# Fitting a minibinder to an isoleucine-rich patch

An oily protein surface poses a problem of shape. Burying nonpolar side chains is generally favorable, but they offer few hydrogen bonds or charges to hold a partner in one orientation. Our site, on the UPF0102 protein RiCNE_12850, is such a surface: a helical face rich in isoleucine, bordered by loops, aromatic rings and lysines.

Target sequence: MRKITLGLIAEYIAIIIYKIKFYQILYHRKRYYVGEIDIIALRGKQLVFIEVKARCSDVDDRILSTHQQMRIKRATSMFLSSNPKYQNYQVRFDLIIIKPYSIPIIIENAW

Starting binder, a helical design of 66 residues: GERDFFDFLLDLATAYLSGDKERALRIVREFARRNRRDRRDKNQGVRVYYFYAAAFEPVLEDLLDD

Predicted starting complex, target first:
């Protein structure tokens, strides 16, 4: 049995939301030396790199730090170089915020 | 409302992580049935998610095969 954490649950909630929106989930927790991408999803010619945040304690949690943004961008570059078939695709970075008792909040093009 | 939708997402994610595909499918089917009967929740964003969750039961089934 896989260990269940609040972060893992939030990531699966995000996967469910994106599947409901007709996205294909390519990877969950794609790791590179330079960084990690929580979810990589595809719809049409758009490739979306998704960061999941759970338990927002205040408004500041809705914004990724510059450090986190750079790590995600570096991991994205590694992904694209390893998957040249996506070179013509539009790239988008999304932030999804999972709060108890609320609809998940999606901020498209968050960085 | 939003609490009902969040509870649905939480239950479904938990069932998926536990590997209980039959429970996950039951959760989706029961949520869709309830929300087809009760149309009083007019929040457009939430209503869209309810509709899509019910329509995409087979898509959610593939989630369990990863």
């Amino acid at each position: 049995m896989r260990k269940i954490t609040l972060g893992l649950i939030a990531e699966y909630i995000a996967i469910i939301i994106y599947k409901i929106k007709f996205y294909q989930i390519l990877y969950h927790r794609k790791r590179y030396y330079v960084g990690e991408i929580d979810i990589i999803a595809l719809r049409g010619k758009q490739l979306v790199f998704i960061e999941v945040k759970a338990r927002c304690s205040d408004v500041d949690d809705r914004i990724l730090s510059t450090h986190q943004q750079m790590r995600i961008k570096r991991a994205t570059s590694m992904f694209l170089s390893s998957n040249p078939k996506y070179q013509n695709y539009q790239v988008r970075f999304d932030l999804i915020i999972i709060k108890p008792y609320s609809i998940p909040i999606i901020i498209e093009n968050a960085w | 409302g939003e609490r009902d939708f969040f509870d649905f997402l939480l239950d479904l994610a938990t069932a998926y992580l536990s590997g209980d595909k039959e429970r996950a499918l039951r959760i989706v089917r029961e949520f869709a049935r309830r929300n087809r009967r009760d149309r009083r929740d007019k929040n457009q964003g939430v209503r869209v998610y309810y509709f899509y969750a019910a329509a995409f039961e087979p898509v959610l089934e593939d989630l369990l095969d990863d």

Every structure and outcome here is a prediction from a model, and none has been checked by experiment. In each round, a script mutates the best design so far, and the variant is compared with that design. Mutations always refer to the binder.

## The first and third helices on the oily face

Round 1 combines Glu2Leu, Ala13Phe and Tyr49Leu, and the result is a far poorer predicted binder. In the starting design, binder Glu2 and Tyr49 rest on target Ile103, while Ala13 sits against target Tyr12. The variant has no reliable placement on the target. A phenyl ring may be too much for a space that holds alanine's methyl group, though the other mutations could also be responsible.

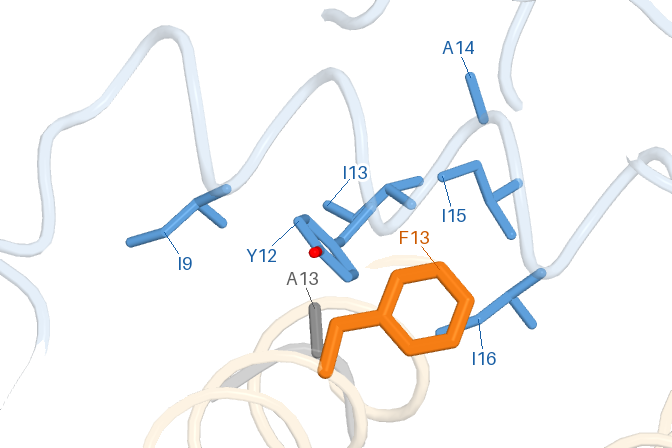
Ala13Phe overlaid on the earlier pose near target Tyr12, Ile13 and Ile16, with the old side chain gray, the new one orange and target residues blue. Only one of the repeated predictions is pictured each time, with dashes for its possible hydrogen bonds; the description keeps to bonds found in a majority of the models.

In round 2, Ala13Ile, Ala53Val and Phe56Trp are predicted to be harmful. Besides Ala13's contact with target Tyr12, the original residues offer a glancing touch from Ala53 on target Ile20 and packing from Phe56 on target Phe22. All the replacements are bulkier, and the model finds no convincing complex, so crowding is a plausible cause.

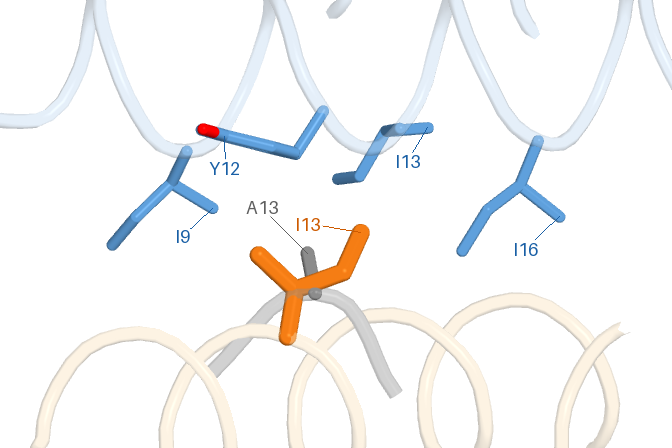
Ala13Ile beside target Ile9, Tyr12, Ile13 and Ile16.

Round 3 tries Leu12Val with Val46Pro, a pair computed to be unfavorable. Binder Leu12 normally meets target Ile16 and Val46 meets target Ile103, but the variant's position is uncertain. Valine has less reach than leucine, and proline removes a backbone hydrogen bond from a helix. Either could account for the loss.

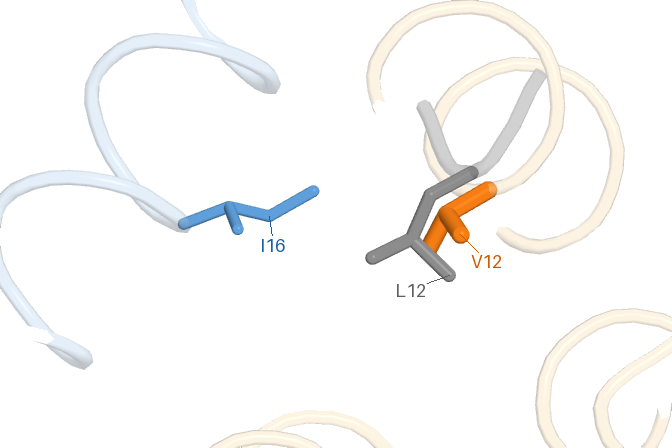
Leu12Val next to target Ile16.

Phe5Gln and Leu9Val, in round 4, give a much poorer predicted binder. Binder Phe5 covers target Ile17, and Leu9 nestles among target Ile13, Ile16, Ile17 and Pro104. With one made polar and the other shortened, no dependable pose remains. The pair probably strips nonpolar surface from the heart of the interface.

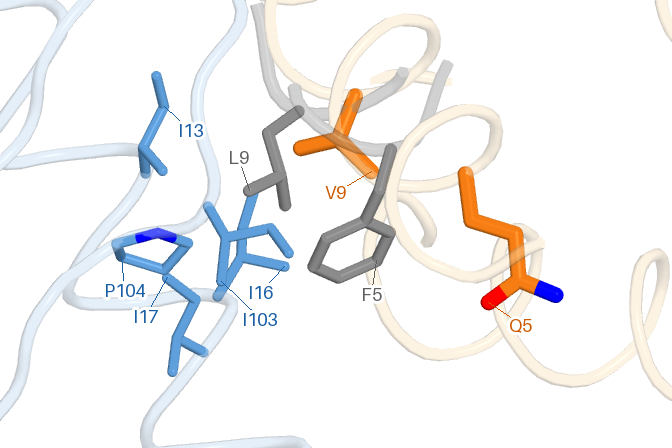
Leu9Val and Phe5Gln among target Ile13, Ile16, Ile17, Ile103 and Pro104.

Round 5 brings Leu9Met, Leu10Ile and Tyr52Val, which are predicted to be very harmful. The changes affect Leu9's central niche, Leu10's light touch on target Ile9 and Ile13, and Tyr52's packing on target Ile20 and Phe22. The model cannot dock the variant with confidence. All the new side chains are hydrophobic, which suggests that oiliness without the matching shape is not enough.

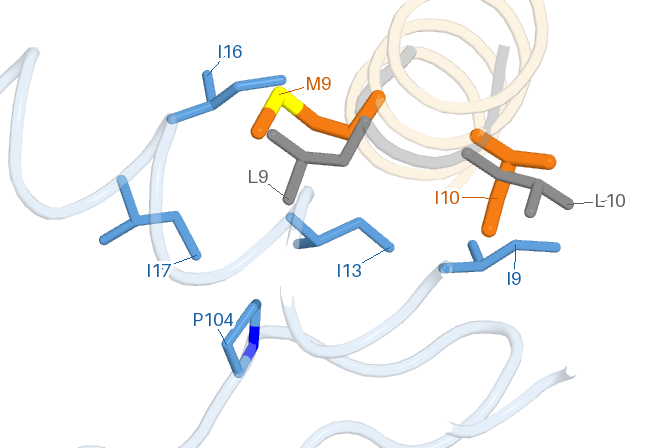
Leu9Met and Leu10Ile facing target Ile9, Ile13, Ile16, Ile17 and Pro104.

## Around target Lys19 and Tyr12

For round 6, Glu2His and Leu63Phe are predicted to be harmless, with no clear gain. His2 lies on target Ile103 just as the glutamate does. Phe63 keeps leucine's packing on target Lys19 and adds a backbone hydrogen bond to it, but gives up target Ile15. These outer positions seem tolerant, and the starting design stays in place.

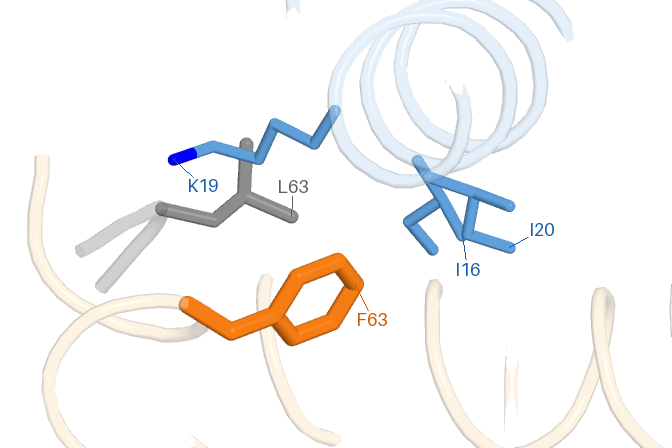
Leu63Phe near target Ile16, Lys19 and Ile20, with the old binder overlaid on the new pose.

Round 7 makes Leu10Lys, Ala13Val and Tyr16Phe, and the combination is computed to be strongly unfavorable. Binder Ala13 and Tyr16 both lean on target Tyr12, and Leu10 grazes target Ile9 and Ile13. The variant has no settled pose. A charge beside isoleucines, extra bulk at position 13 and a missing hydroxyl are all possible causes.

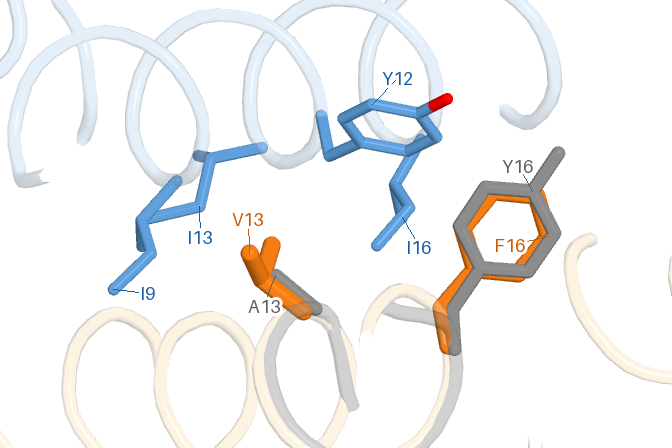
Tyr16Phe and Ala13Val overlaid on the earlier pose by target Ile9, Tyr12, Ile13 and Ile16.

With Leu17Ile and Pro58His, round 8 yields a far better predicted binder. Binder Ile17 touches the same target residues as the leucine: Ile4, Leu8, Ile9 and Tyr12. His58 packs on target Phe22, where proline has no lasting contact. Elsewhere, binder Asp62 gains a salt bridge to target Lys19, while Val46 and Tyr49 leave target Ile103 and Leu63 leaves target Lys19.

Removing a proline may let the third helix settle differently, although the effects of the two mutations cannot be separated. Both are carried forward.

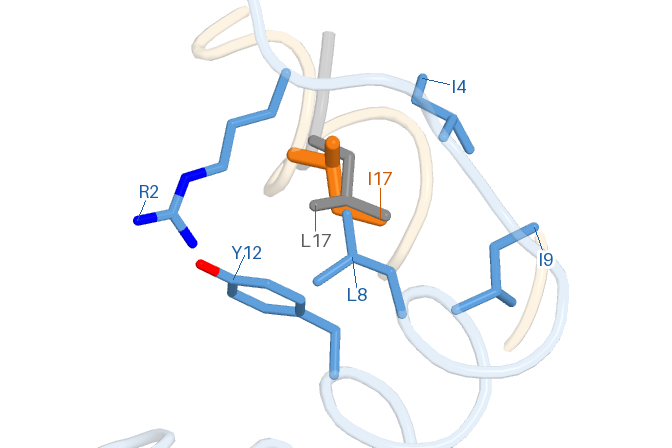
Leu17Ile among target Ile4, Leu8, Ile9 and Tyr12.

Round 9 adds Ala55Gly and Phe56Leu, which are predicted to be helpful. Going in, binder Ala55 packs on target Ile20 and Phe56 has no regular partner. Afterward, Gly55 only skims target Lys19, Ile20 and Phe22, Leu56 brushes Ile20, and binder Val59 gains packing on Lys19. Smaller residues may let the helix fit more comfortably, though such light contacts explain little. This becomes the best design so far.

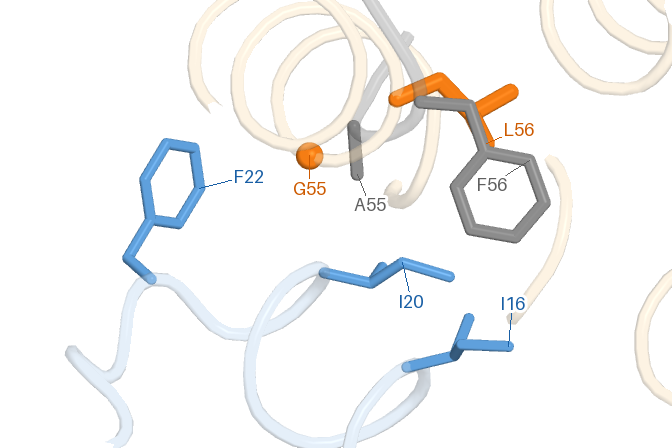
Ala55Gly and Phe56Leu near target Ile16, Ile20 and Phe22.

## Along the first helix, from target Tyr101 to Ile4

The round 10 mutations, Asp7Ile and Leu10Val, are computed to be neutral. Binder position 7 only grazes target Tyr101 with either side chain. Valine trades Leu10's packing on target Ile9 for a faint touch on target Ile13, while binder Phe6 picks up target Lys99. Small gains and losses may cancel, and neither mutation is kept.

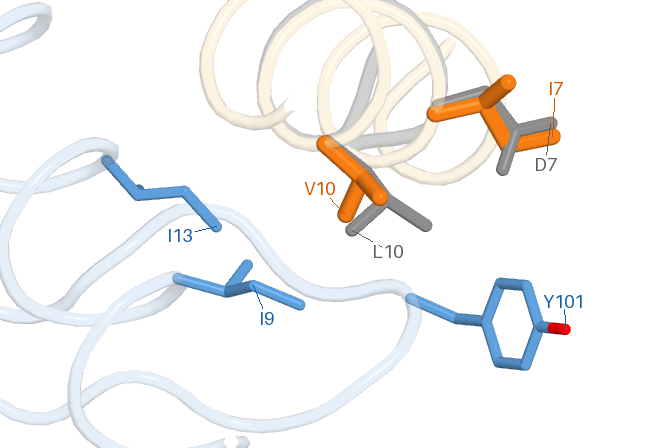
Leu10Val and Asp7Ile with target Ile9, Ile13 and Tyr101.

Round 11 tests Ser18Lys and Glu22Arg, leaving predicted binding about the same. Unlike serine, binder Lys18 reaches target Ile4, presumably with its hydrocarbon stem. Position 22, in the second helix, stays clear of the target, and binder His58 loses its packing on target Lys19. The added contact brings no net benefit, so the pair is dropped.

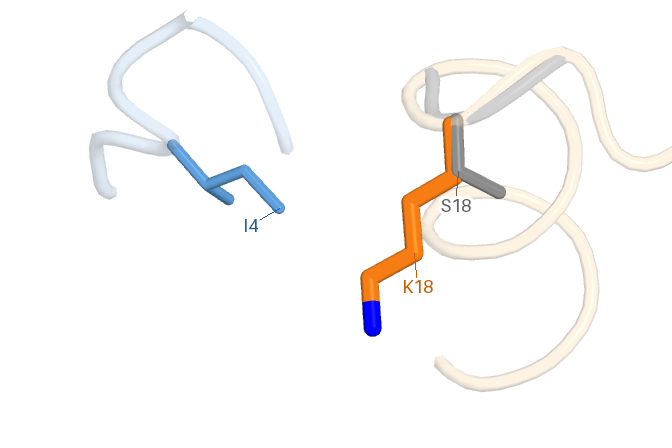
Ser18Lys beside target Ile4.

In round 12, Asp7Ile and Tyr16Leu produce a far poorer predicted binder. Binder Tyr16 spans target Tyr12 and Ile16, whereas Asp7 merely skirts target Tyr101. The variant cannot be placed reliably. Since Asp7Ile is tolerated in round 10, suspicion falls on Tyr16Leu: leucine lacks the broad, flat face of an aromatic ring.

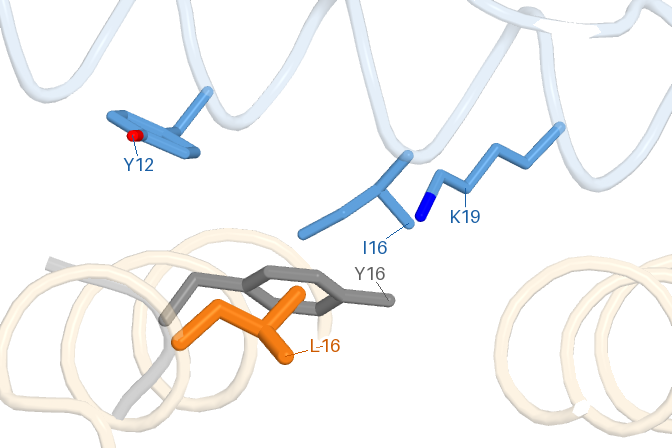
Tyr16Leu overlaid on the earlier pose near target Tyr12, Ile16 and Lys19.

Round 13 repeats Asp7Ile and Tyr16Leu and adds Ala54Arg, a set predicted to be very harmful. Binder Ala54 sits against target Phe22, and arginine would put a long, charged chain there. Again no credible complex emerges. The other mutations already have that effect without it, so we learn little about arginine itself.

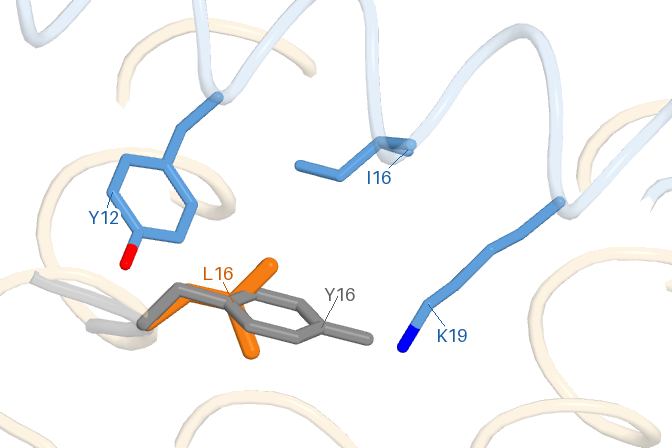
Tyr16Leu from the round 13 variant, overlaid on the earlier pose with target Tyr12, Ile16 and Lys19.

Asp7Ile, Thr14Ile and Ser18Lys come together in round 14 and are predicted to be harmless but no real help. Binder Ile7 still only brushes target Tyr101, and Ile14, like the threonine, has no stable partner. Lys18 now reaches target Met1 and Ile4. Binder Phe6 gains target Ile13 while His58 slips off target Lys19. Extending toward the target's N-terminus again seems to offer little, and the round 9 design stays.

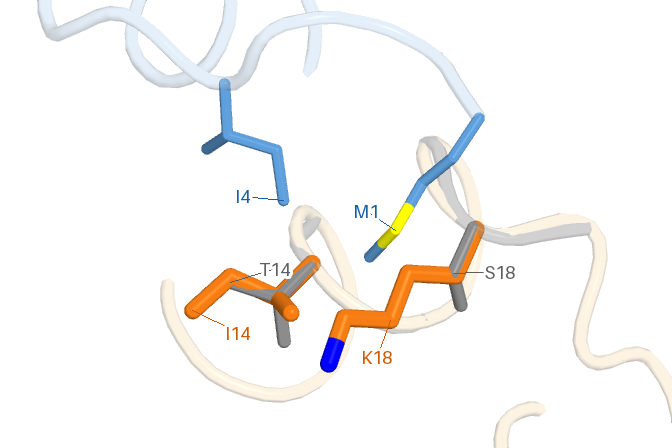
Ser18Lys and Thr14Ile near target Met1 and Ile4.

Round 15 combines Leu10Val, Thr14Ile and Ala32Ile, which are computed to be favorable and are all kept. Binder Val10 only grazes target Ile9 and Ile13, but Ile14 takes over the packing on Ile9 that Leu10 gives up. Binder Leu56 settles onto target Ile20, and His58 loses its packing and hydrogen bond to target Lys19.

Positions 10 and 14 are a helical turn apart, so shrinking one may make room for the other. That would fit the neutral rounds in which each appears without the other. Ile32 makes no steady target contact, but it could contribute through the binder's fold.

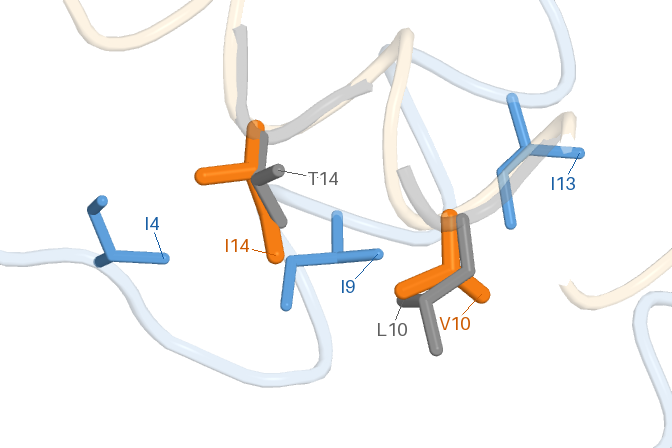
Leu10Val and Thr14Ile with target Ile4, Ile9 and Ile13.

## Target Tyr101, Lys19 and Tyr12 revisited

Round 16 introduces Asp7Ile, Phe51Arg and Asp62Leu, giving a better predicted binder that is carried forward. This time binder Ile7 packs properly on target Tyr101, a suitable nonpolar partner for the ring. Position 51 remains off the interface, where a charge may suit the solvent better. Leu62 replaces the salt bridge to target Lys19 with a slight touch, so that bridge appears dispensable. No single mutation can claim the gain.

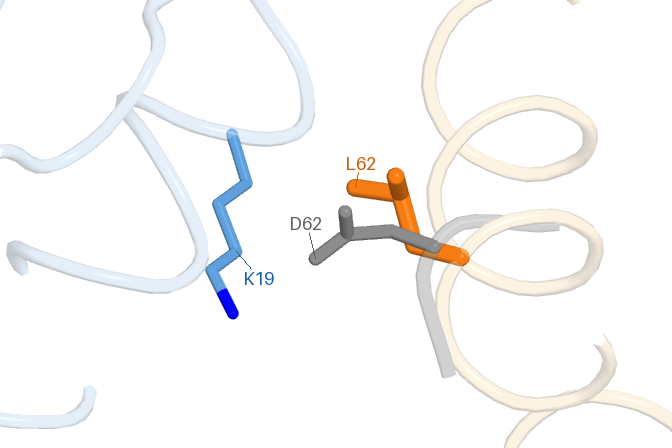
Asp62Leu next to target Lys19.

In round 17, Tyr16Leu, Asn35Phe and Glu57Ala are computed to be strongly unfavorable, and none is kept. Of the original residues, only binder Tyr16 consistently touches the target, at Tyr12 and Ile16. The variant has no trustworthy pose, as in every round containing Tyr16Leu, which points again to the missing tyrosine.

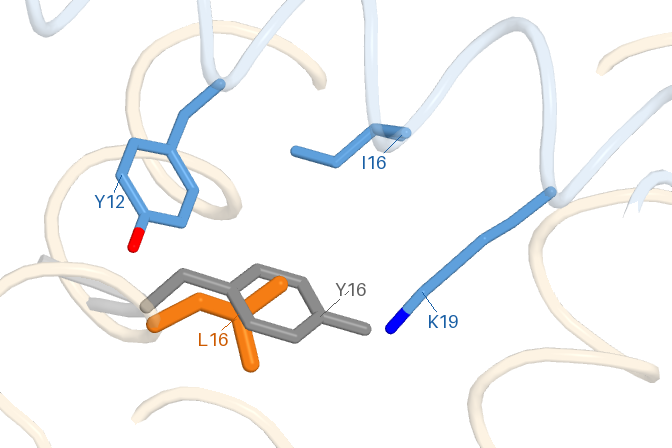
Tyr16Leu from the round 17 variant, overlaid on the earlier pose by target Tyr12, Ile16 and Lys19.

## What this target wants

The best design overall comes from round 16 and carries the mutations from rounds 8, 9, 15 and 16. It is a far better predicted binder than the start, with a confidently modelled interface.

Final sequence: GERDFFIFLVDLAIAYISGDKERALRIVREFIRRNRRDRRDKNQGVRVYYRYAAGLEHVLELLLDD

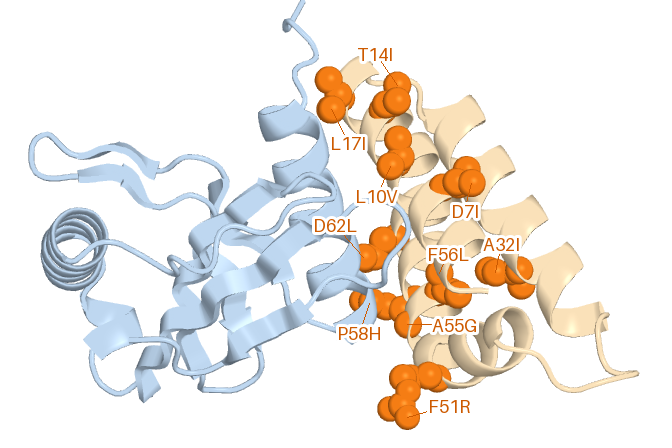
The whole final complex, with the target pale blue, the binder pale orange and side chains that differ from the start as orange spheres.

The predictions favor a closely fitted, nonpolar first helix. Binder Phe5, Leu9 and Leu12 cover the patch formed by target Ile13, Ile16, Ile17 and Pro104. Small Ala13 and aromatic Tyr16 meet target Tyr12. Branched Ile14 and Ile17 lie on target Ile9, with Ile17 reaching on to target Ile4, Leu8 and Tyr12. At the other end, binder Phe6 and Ile7 offer hydrophobic surface to target Tyr101, aided by Arg3.

On the third helix, they favor packing around target Ile20, from binder Tyr52, Leu56 and Val59, and around target Phe22, from Ala54 and His58. Glycine at binder position 55 fits this arrangement, and a salt bridge to target Lys19 looks optional.

The clearest thing to avoid is leucine in place of binder Tyr16. The predictions also argue against enlarging Ala13, replacing Leu9 or putting proline in the third helix, although each of these lessons rests on mutations made in groups.